Researcher: The target is eukaryotic translation initiation factor 3 subunit M (eif3m) from Schizosaccharomyces pombe: DDEQSFAFLLEAVKMDNSTADEAVRELVQRAVNSPKYFFFDDIVTLPPVQQLEQSTLQLLGILSGGMTDDYVSWVAENHAHCQHQKFDEDAIARKMKLLTIASLATQAPNNTLSYGDVAKSLKIDENEVELWIIDVIRAGLVEGRMSQLTKTLSIHRSSY

The starting antibody Fv is: VH: EVTLKESGPALVKPTQTLTLTCTFSGFSLSTRGVGVGWIRQPPGKALEWLANIYWNDDKYYNPSLKNRLTISKDTSKNQVVLTMTNMDPVDTATYYCARIGYGSYFDYWGQGTMVTVSS VL: DIQMTQSPSSLSASVGDRVTITCLASQSISSYLAWYQQKPGKAPKLLIYAASSLQSGVPSRFSGSGSGTDYTLTISSLQPEDFATYYCQQSYSTPRTFGGGTKVEIK

Computed backbone of the complex, before any changes:
Amino acid sequence: DDEQSFAFLLEAVKMDNSTADEAVRELVQRAVNSPKYFFFDDIVTLPPVQQLEQSTLQLLGILSGGMTDDYVSWVAENHAHCQHQKFDEDAIARKMKLLTIASLATQAPNNTLSYGDVAKSLKIDENEVELWIIDVIRAGLVEGRMSQLTKTLSIHRSSY
Amino acid sequence: EVTLKESGPALVKPTQTLTLTCTFSGFSLSTRGVGVGWIRQPPGKALEWLANIYWNDDKYYNPSLKNRLTISKDTSKNQVVLTMTNMDPVDTATYYCARIGYGSYFDYWGQGTMVTVSS
Amino acid sequence: DIQMTQSPSSLSASVGDRVTITCLASQSISSYLAWYQQKPGKAPKLLIYAASSLQSGVPSRFSGSGSGTDYTLTISSLQPEDFATYYCQQSYSTPRTFGGGTKVEIK
């Protein structure tokens, strides 16, 4: 089971700072490519992860606290690095959009996030916003209620 | 509408330091995801990439010109500055600045400024 | 550094001709390739990005194709304003590098 083997690998690296370089690289690759893994603070802070290439550390920093635009400018200069590390650029782009909505939700004044603000931040058409909000709710990053009448998301809870 | 304009000296003597300024409008480097790059073209020859700088101050340089180039920005003035040390006659070229937009390509270019390096 | 070899270096064509220009990368660049048009005394203009995506405001007679190491710019019906030099540029790996150019001249 890929999810069980990932969880085992993550715990092994957490428990042993001398974990072999190949295992650390596999952990990072699986985390960045996974459609189900979102909380990169747990990975970026691990001592053996901190020994990886600067480009990889930059990506992990973006995943732990950045937004879509951070990724867009980073990937523009790192296509070859992604190919070499087997980082799936499209999977990461999708993850960054979900994480961006989660960040906007946490910061939203009066717990209300407009579709316009989401569209602007993700650089997408406003008519695409509800599909992304559904996905961020399904990922468990945000709980809330959409209103097509007001074009807003009323935020009940944000886990991010 | 996006515009960029290069400014700096037209003539530089060998060994001197060149400083070029790109002043732009219609966008800002406070806008996340955007960058500006510098490209040169010797007369009658192909384009050569020099350096890029992004909104978050990330910087990238052509390794063949390492230690000669410095790129910086002043976001409040909508300016990017390129400094190139130890100029030589082979550096004679038109120097362009260009916006790095969607998809990491140079989508808007300045008109260019001709720099001649001669004693 | 990734070398970009364009061919031909120049060509002569008539208005209405179909023109193809090729760009060969020294290693796979995974479609991270742009095409630029440059007229004498002017700055380059972006035509195609991501190997095949047409930049806004560029006529549909321009198209890009290819993958891996081999890329092609096609002008389906050459117009008087298309006489220019064309450059490819890879953005896969630093340093970004340009092809040597293909000059398209009136026959």

Modeller: All structures and binding outcomes here are computed predictions, not experimental measurements.

Researcher: Numbering sequentially along each chain, the first candidate has tyrosine in place of heavy-chain Gly101 and arginine in place of light-chain Ser31. What happens?

Modeller: Neither original residue has a steady contact with the target. Predicted affinity decreases, so the starting design remains the reference. Tyr101 only grazes target Lys123, and Arg31 finds no partner. The heavy chain gains contacts elsewhere, with target Met67, Asp69 and Ala76, so the contacts do not explain the decrease.

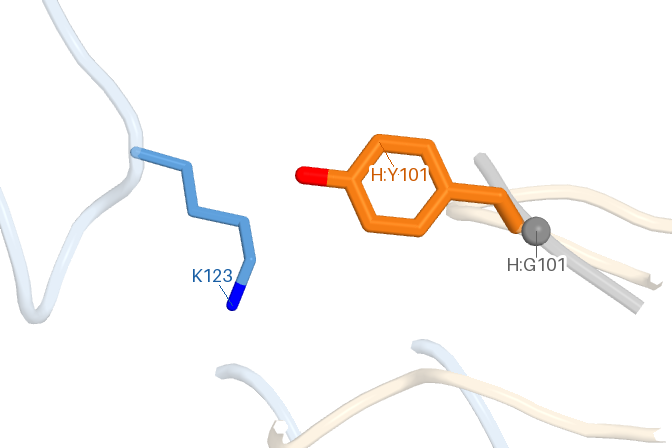
Tyrosine in place of heavy-chain Gly101 near target Lys123, with the old residue gray, the new one orange and the target blue. The close-ups each come from a single predicted structure, whose polar contacts are dashed; the text follows the consensus of the predictions, so the two can differ.

Researcher: What about serine in place of both heavy-chain Asn56 and Asp58, with tyrosine in place of heavy-chain Gly101?

Modeller: Asn56 brushes target Ser73, while the other two make no lasting contact. This is a far poorer predicted binder. Its placement on the target is too uncertain to assign new contacts. Asn56 or Asp58 may help shape the CDR-H2 loop, but no single edit can be blamed.

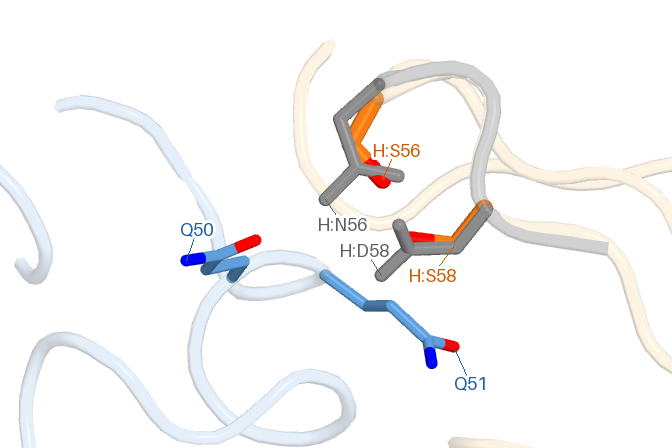
Serines in place of heavy-chain Asn56 and Asp58, with the old binder overlaid on the new pose and target Gln50 and Gln51 drawn.

Researcher: And tyrosine in place of light-chain Ser30, alone?

Modeller: Ser30, in CDR-L1, just reaches target Gln83. Predicted affinity increases, and this candidate becomes the reference. Tyr30 rests against Gln83, and heavy-chain Trp55 gains contact with target Asp69. The broad ring probably covers glutamine surface that a short serine cannot.

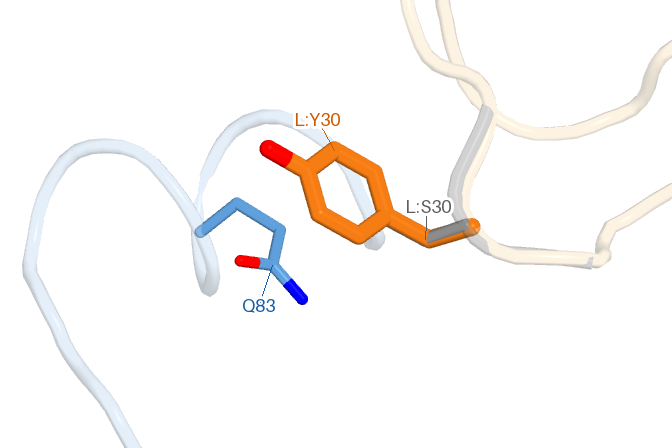
Tyrosine in place of light-chain Ser30, beside target Gln83.

Researcher: Next come leucine in place of heavy-chain Ile100, tyrosine in place of heavy-chain Gly101 and serine in place of light-chain Tyr30.

Modeller: Of the old residues, only Tyr30 steadily touches the target, at Gln83. The candidate is probably a poorer predicted binder, and the reference stays. Leu100 and Ser30 make no steady contact, and Tyr101 skims target Lys123. Giving up the ring against Gln83 is a plausible cost.

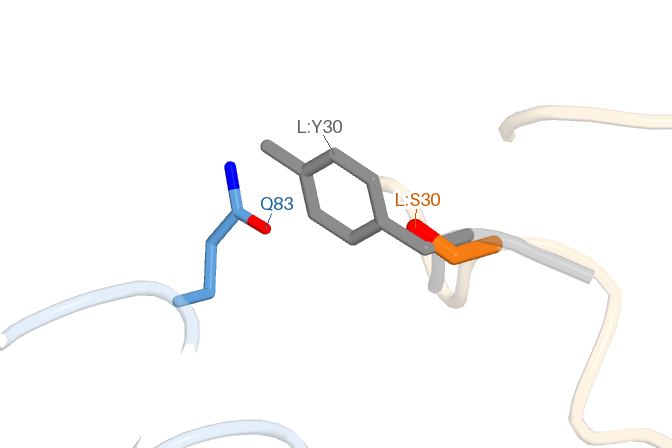
Serine in place of light-chain Tyr30, with target Gln83.

Researcher: Suppose proline goes in place of heavy-chain Gly101, again with serine in place of light-chain Tyr30?

Modeller: Gly101 has no target partner, while Tyr30 lies against target Gln83. Predicted affinity is about unchanged, and neither edit is kept. Neither new residue engages the target. Proline might offset the lost contact by stiffening CDR-H3, though that is only an inference.

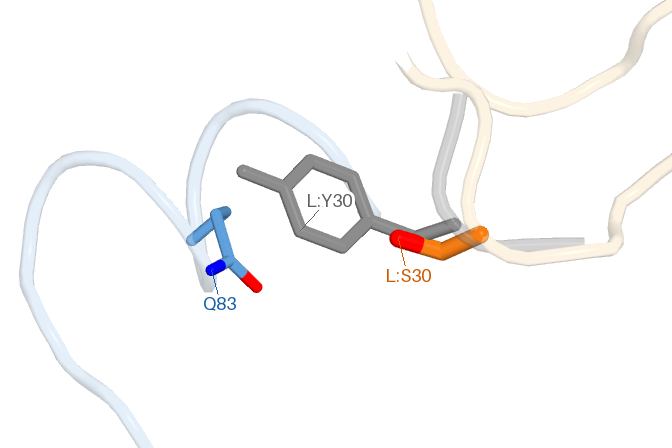
Target Gln83 and serine in place of light-chain Tyr30.

Researcher: How about tyrosine in place of heavy-chain Gly101, asparagine in place of heavy-chain Ser104 and serine in place of light-chain Tyr30?

Modeller: Ser104 sits against target Ala76 and Tyr30 against target Gln83, with Gly101 uninvolved. This candidate is predicted to bind far worse. Asn104 still meets Ala76 and Tyr101 leans on target Lys123, but the Gln83 contact is gone. Asparagine may be too bulky so close to the target helix, although its effect is not isolated.

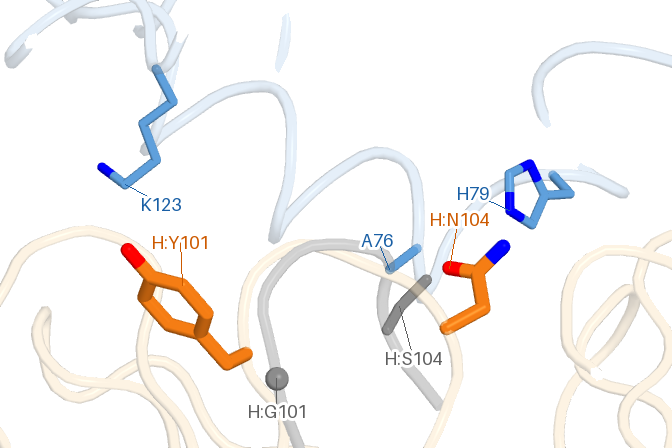
Asparagine and tyrosine in place of heavy-chain Ser104 and Gly101, with target Ala76, His79 and Lys123.

Researcher: Within the light chain, what do serine in place of Tyr30 and lysine in place of Ala50 do?

Modeller: Tyr30 covers target Gln83, and Ala50, in CDR-L2, has no regular partner. The candidate is predicted to bind about as well as the reference, which stays. Neither new side chain holds the target, and heavy-chain Tyr102 loses its contact with target Lys123. The contacts do not show what offsets these losses.

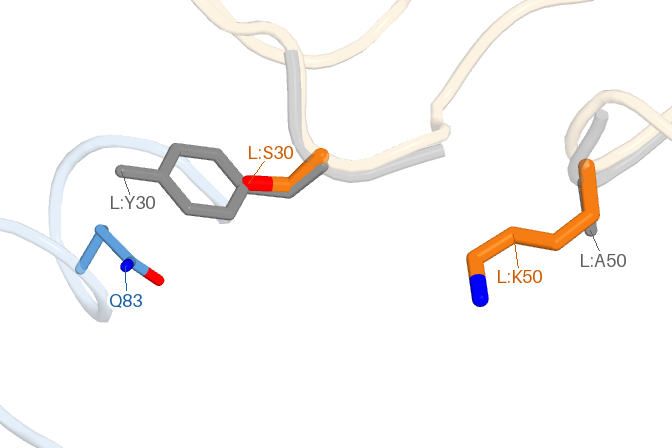
Serine and lysine in place of light-chain Tyr30 and Ala50, with target Gln83.

Researcher: What follows from serine in place of heavy-chain Gly103?

Modeller: Gly103, in CDR-H3, lightly touches target Val72. The edit gives a better predicted binder, which becomes the reference. Ser103 has no steady target contact, so the benefit may be indirect: serine is less flexible than glycine and could help the loop hold its shape.

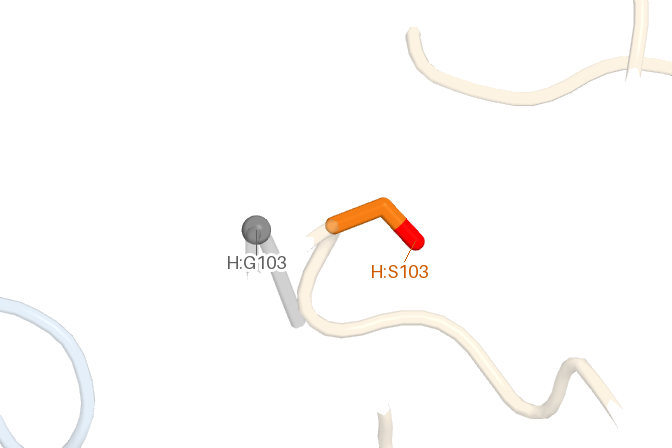
Serine in place of heavy-chain Gly103, with no target residue near enough to draw.

Researcher: Now take tyrosine in place of heavy-chain Gly101 and glycine in place of heavy-chain Ser103.

Modeller: Neither outgoing residue contacts the target consistently. Predicted affinity decreases slightly. Tyr101 grazes target Lys123, Gly103 brushes target Val72 and Ala76, and light-chain Arg96 gains a hydrogen bond to the Ala76 backbone. These additions apparently do not make up for losing the serine.

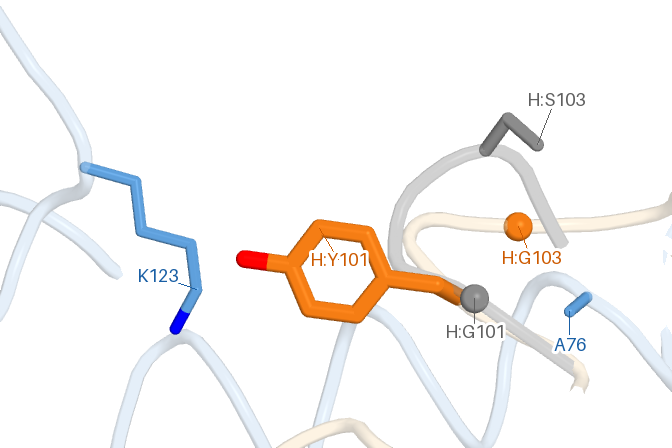
Glycine and tyrosine in place of heavy-chain Ser103 and Gly101, with target Ala76 and Lys123.

Researcher: And those same two edits with arginine in place of light-chain Tyr30?

Modeller: Only Tyr30 has a steady partner beforehand, target Gln83. This candidate is predicted to bind worse than the reference. Arg30 both lies along Gln83 and hydrogen-bonds to it, yet the drop is clearer than with the heavy-chain pair alone. That suggests a rigid ring suits this spot better than a flexible, charged side chain.

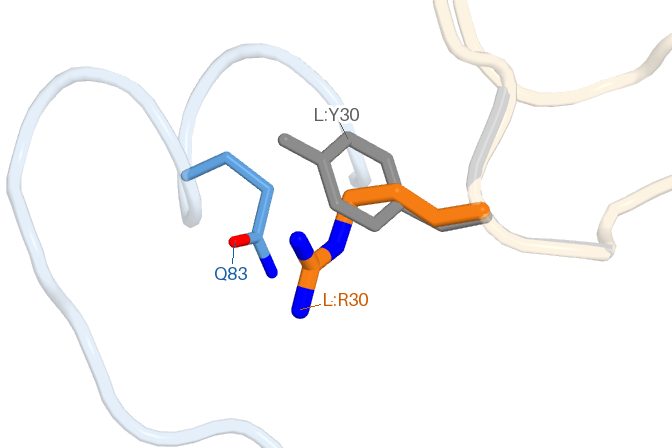
Arginine in place of light-chain Tyr30, beside target Gln83.

Researcher: What of aspartate in place of heavy-chain Gly101, glycine in place of heavy-chain Ser103 and serine in place of light-chain Tyr30?

Modeller: Again, the contact at stake is Tyr30 against target Gln83. The result is a poorer predicted binder. None of the new residues engages the target. Two helpful edits are undone together, which could account for the decrease without implicating aspartate.

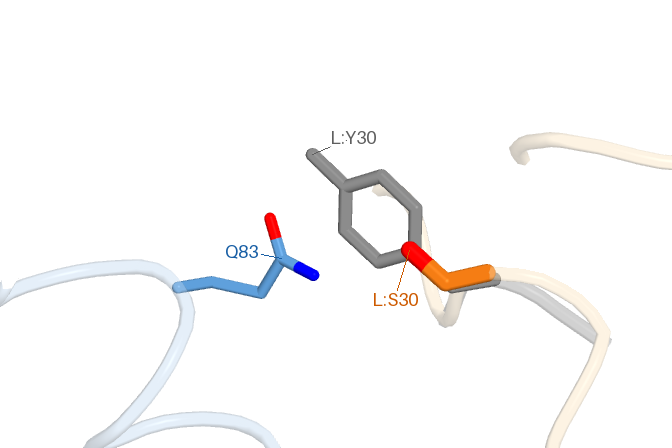
Serine in place of light-chain Tyr30, shown with target Gln83.

Researcher: In the heavy chain, what about leucine in place of both Ile100 and Tyr102, plus glycine in place of Ser104?

Modeller: Tyr102 rests on target Lys123 and Ser104 on target Ala76, while Ile100 has no target partner. Predicted affinity increases slightly, and all three edits enter the reference. Leu100 stays out of contact, Leu102 still meets Lys123, and Gly104 only skims Ala76, whose backbone now accepts a hydrogen bond from light-chain Arg96. Leucine plausibly suits the lysine's hydrocarbon stem, and glycine may ease crowding, but the credit cannot be divided.

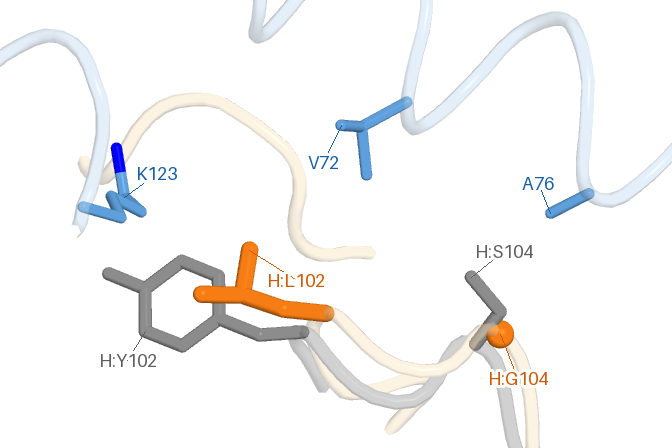
Leucine and glycine in place of heavy-chain Tyr102 and Ser104, with target Val72, Ala76 and Lys123.

Researcher: How does alanine in place of heavy-chain Gly35 fare?

Modeller: Gly35, in CDR-H1, has no steady target contact. Predicted affinity decreases, so glycine stays. Ala35 makes no contact either. Its added methyl group may crowd neighbouring antibody residues and disturb the binding loops.

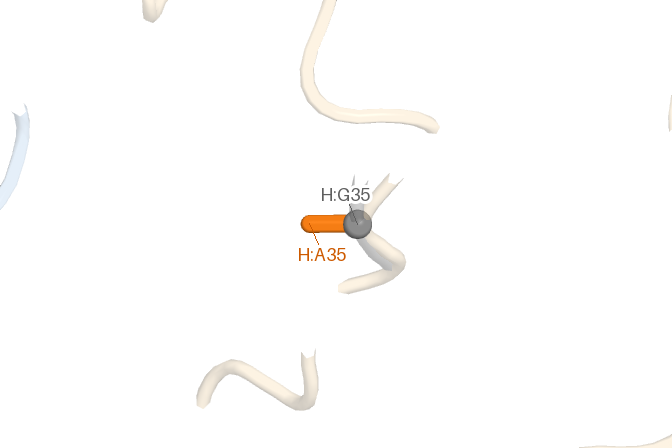
Alanine in place of heavy-chain Gly35, with no target residue close enough to show.

Researcher: And tyrosine in place of heavy-chain Arg32, with arginine in place of heavy-chain Trp55?

Modeller: Arg32 forms salt bridges with target Asp69 and Asp70. Trp55 lies against both and hydrogen-bonds to target Ser73. The candidate is predicted to bind worse. Arg55 takes over the salt bridges, while Tyr32 rests against target Lys123 and hydrogen-bonds to it. The heavy-chain Gly33 backbone gains hydrogen bonds to Asp69 and Ser73, and heavy-chain Leu102 reaches target Val72. Even so, the acidic patch seems to prefer the original pairing, perhaps because it supplies both positive charge and a broad ring.

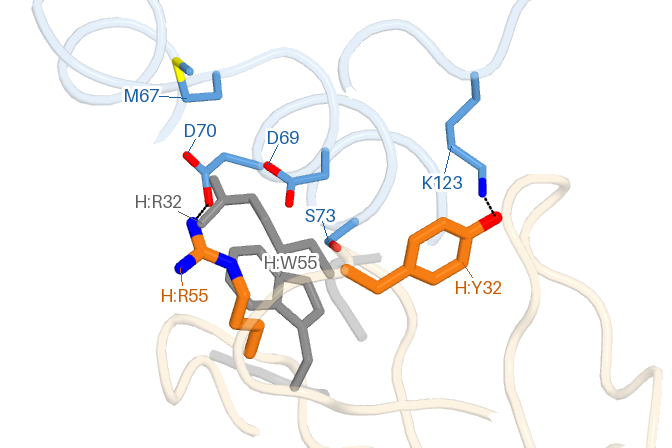
Tyrosine and arginine in place of heavy-chain Arg32 and Trp55, with target Met67, Asp69, Asp70, Ser73 and Lys123.

Researcher: What happens with aspartate in place of heavy-chain Thr31 and tyrosine in place of heavy-chain Ser103?

Modeller: Neither old residue has a lasting hold on the target. Predicted affinity stays about level, and the reference stands. Asp31 has no partner, and Tyr103 brushes target Ala76. The heavy-chain Arg32 backbone gains a hydrogen bond to target Lys123, but heavy-chain Leu102 leaves that lysine and light-chain Arg96 loses its bond to Ala76. Gains and losses may cancel.

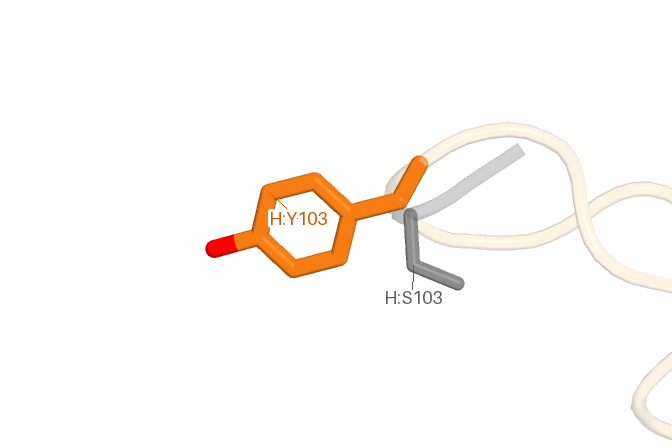
Tyrosine in place of heavy-chain Ser103, with no target residue near enough to draw.

Researcher: What if tyrosine in place of heavy-chain Ser103 comes with aspartate in place of heavy-chain Gly101?

Modeller: Both positions start without steady target contacts. This is about as good a predicted binder as the reference, and it is not adopted. Asp101 finds no partner, Tyr103 again grazes target Ala76, and light-chain Arg96 loses its bond to that residue's backbone. The exchange appears to matter little.

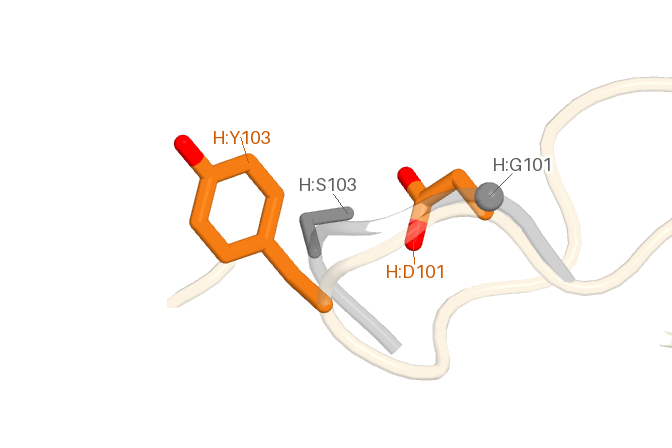
Tyrosine and aspartate in place of heavy-chain Ser103 and Gly101, with no target residue close enough to show.

Researcher: And aspartate in place of both heavy-chain Thr31 and Gly101, together with tyrosine in place of heavy-chain Ser103?

Modeller: None of the three touches the target steadily in the reference. This candidate is predicted to bind better and becomes the reference. The aspartates make no steady contact, and Tyr103 just reaches target Ala76. Light-chain Arg96 again loses its Ala76 bond, but the heavy-chain Arg32 backbone hydrogen-bonds to target Lys123 while heavy-chain Leu102 stays against it.

That backbone bond appears in both candidates with Asp31, and the Leu102 contact survives in both that pair Tyr103 with Asp101. Holding the lysine both ways may explain why the trio helps when neither pair does.

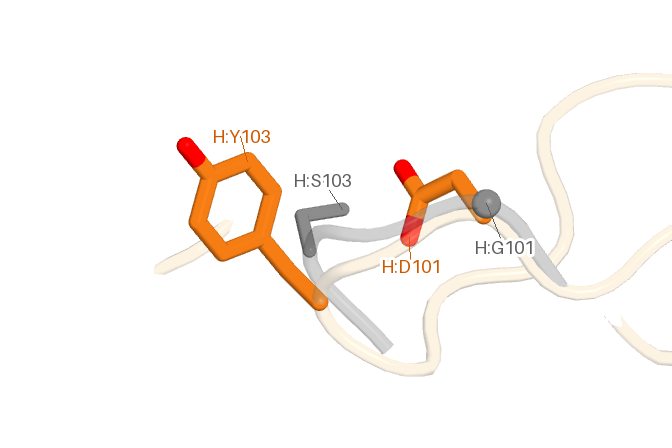
Heavy-chain Tyr103 and Asp101 in place of serine and glycine, with no target residue near enough to draw.

Researcher: Which design is best overall?

Modeller: This last one, which is predicted to bind far better than the start and has a confidently modelled interface. It carries light-chain Tyr30 and heavy-chain Asp31, Leu100, Asp101, Leu102, Tyr103 and Gly104: VH: EVTLKESGPALVKPTQTLTLTCTFSGFSLSDRGVGVGWIRQPPGKALEWLANIYWNDDKYYNPSLKNRLTISKDTSKNQVVLTMTNMDPVDTATYYCARLDLYGYFDYWGQGTMVTVSS VL: DIQMTQSPSSLSASVGDRVTITCLASQSIYSYLAWYQQKPGKAPKLLIYAASSLQSGVPSRFSGSGSGTDYTLTISSLQPEDFATYYCQQSYSTPRTFGGGTKVEIK

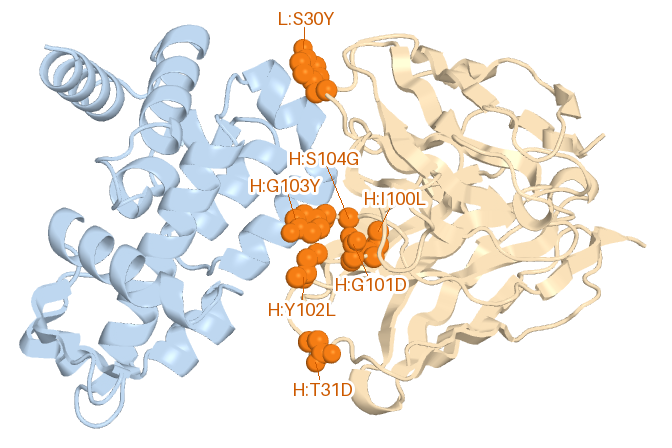
The final complex, with the target pale blue, the binder pale orange and side chains that differ from the start as orange spheres.

Researcher: What does this target want from a binder?

Modeller: The predictions favor arginines facing its acidic residues and aromatic rings along its helices. Heavy-chain Arg32 and Trp55 cover target Asp69 and Asp70, with Trp55 also bonding to target Ser73. Target Glu77 is held by hydrogen bonds from heavy-chain Asn52 and Tyr54, contact with heavy-chain Tyr60 and a salt bridge from light-chain Arg96. Light-chain Tyr32 hydrogen-bonds to target His79 and Glu89, while light-chain Tyr92 spans target His79, Ala80 and Gln83.

They also favor tyrosine at light-chain position 30 against Gln83, and a hydrophobic side chain at heavy-chain position 102 against target Lys123, with heavy-chain Asp31, Asp101 and Tyr103 taken as a set. In the heavy chain, they argue for keeping Gly35 and probably a small residue at 104, and against replacing Arg32 and Trp55 with tyrosine and arginine. Tyrosine at heavy-chain 101 and serines at 56 and 58 never appear in a better predicted binder, though none is tested alone. Extra contacts by themselves do not reliably increase predicted affinity.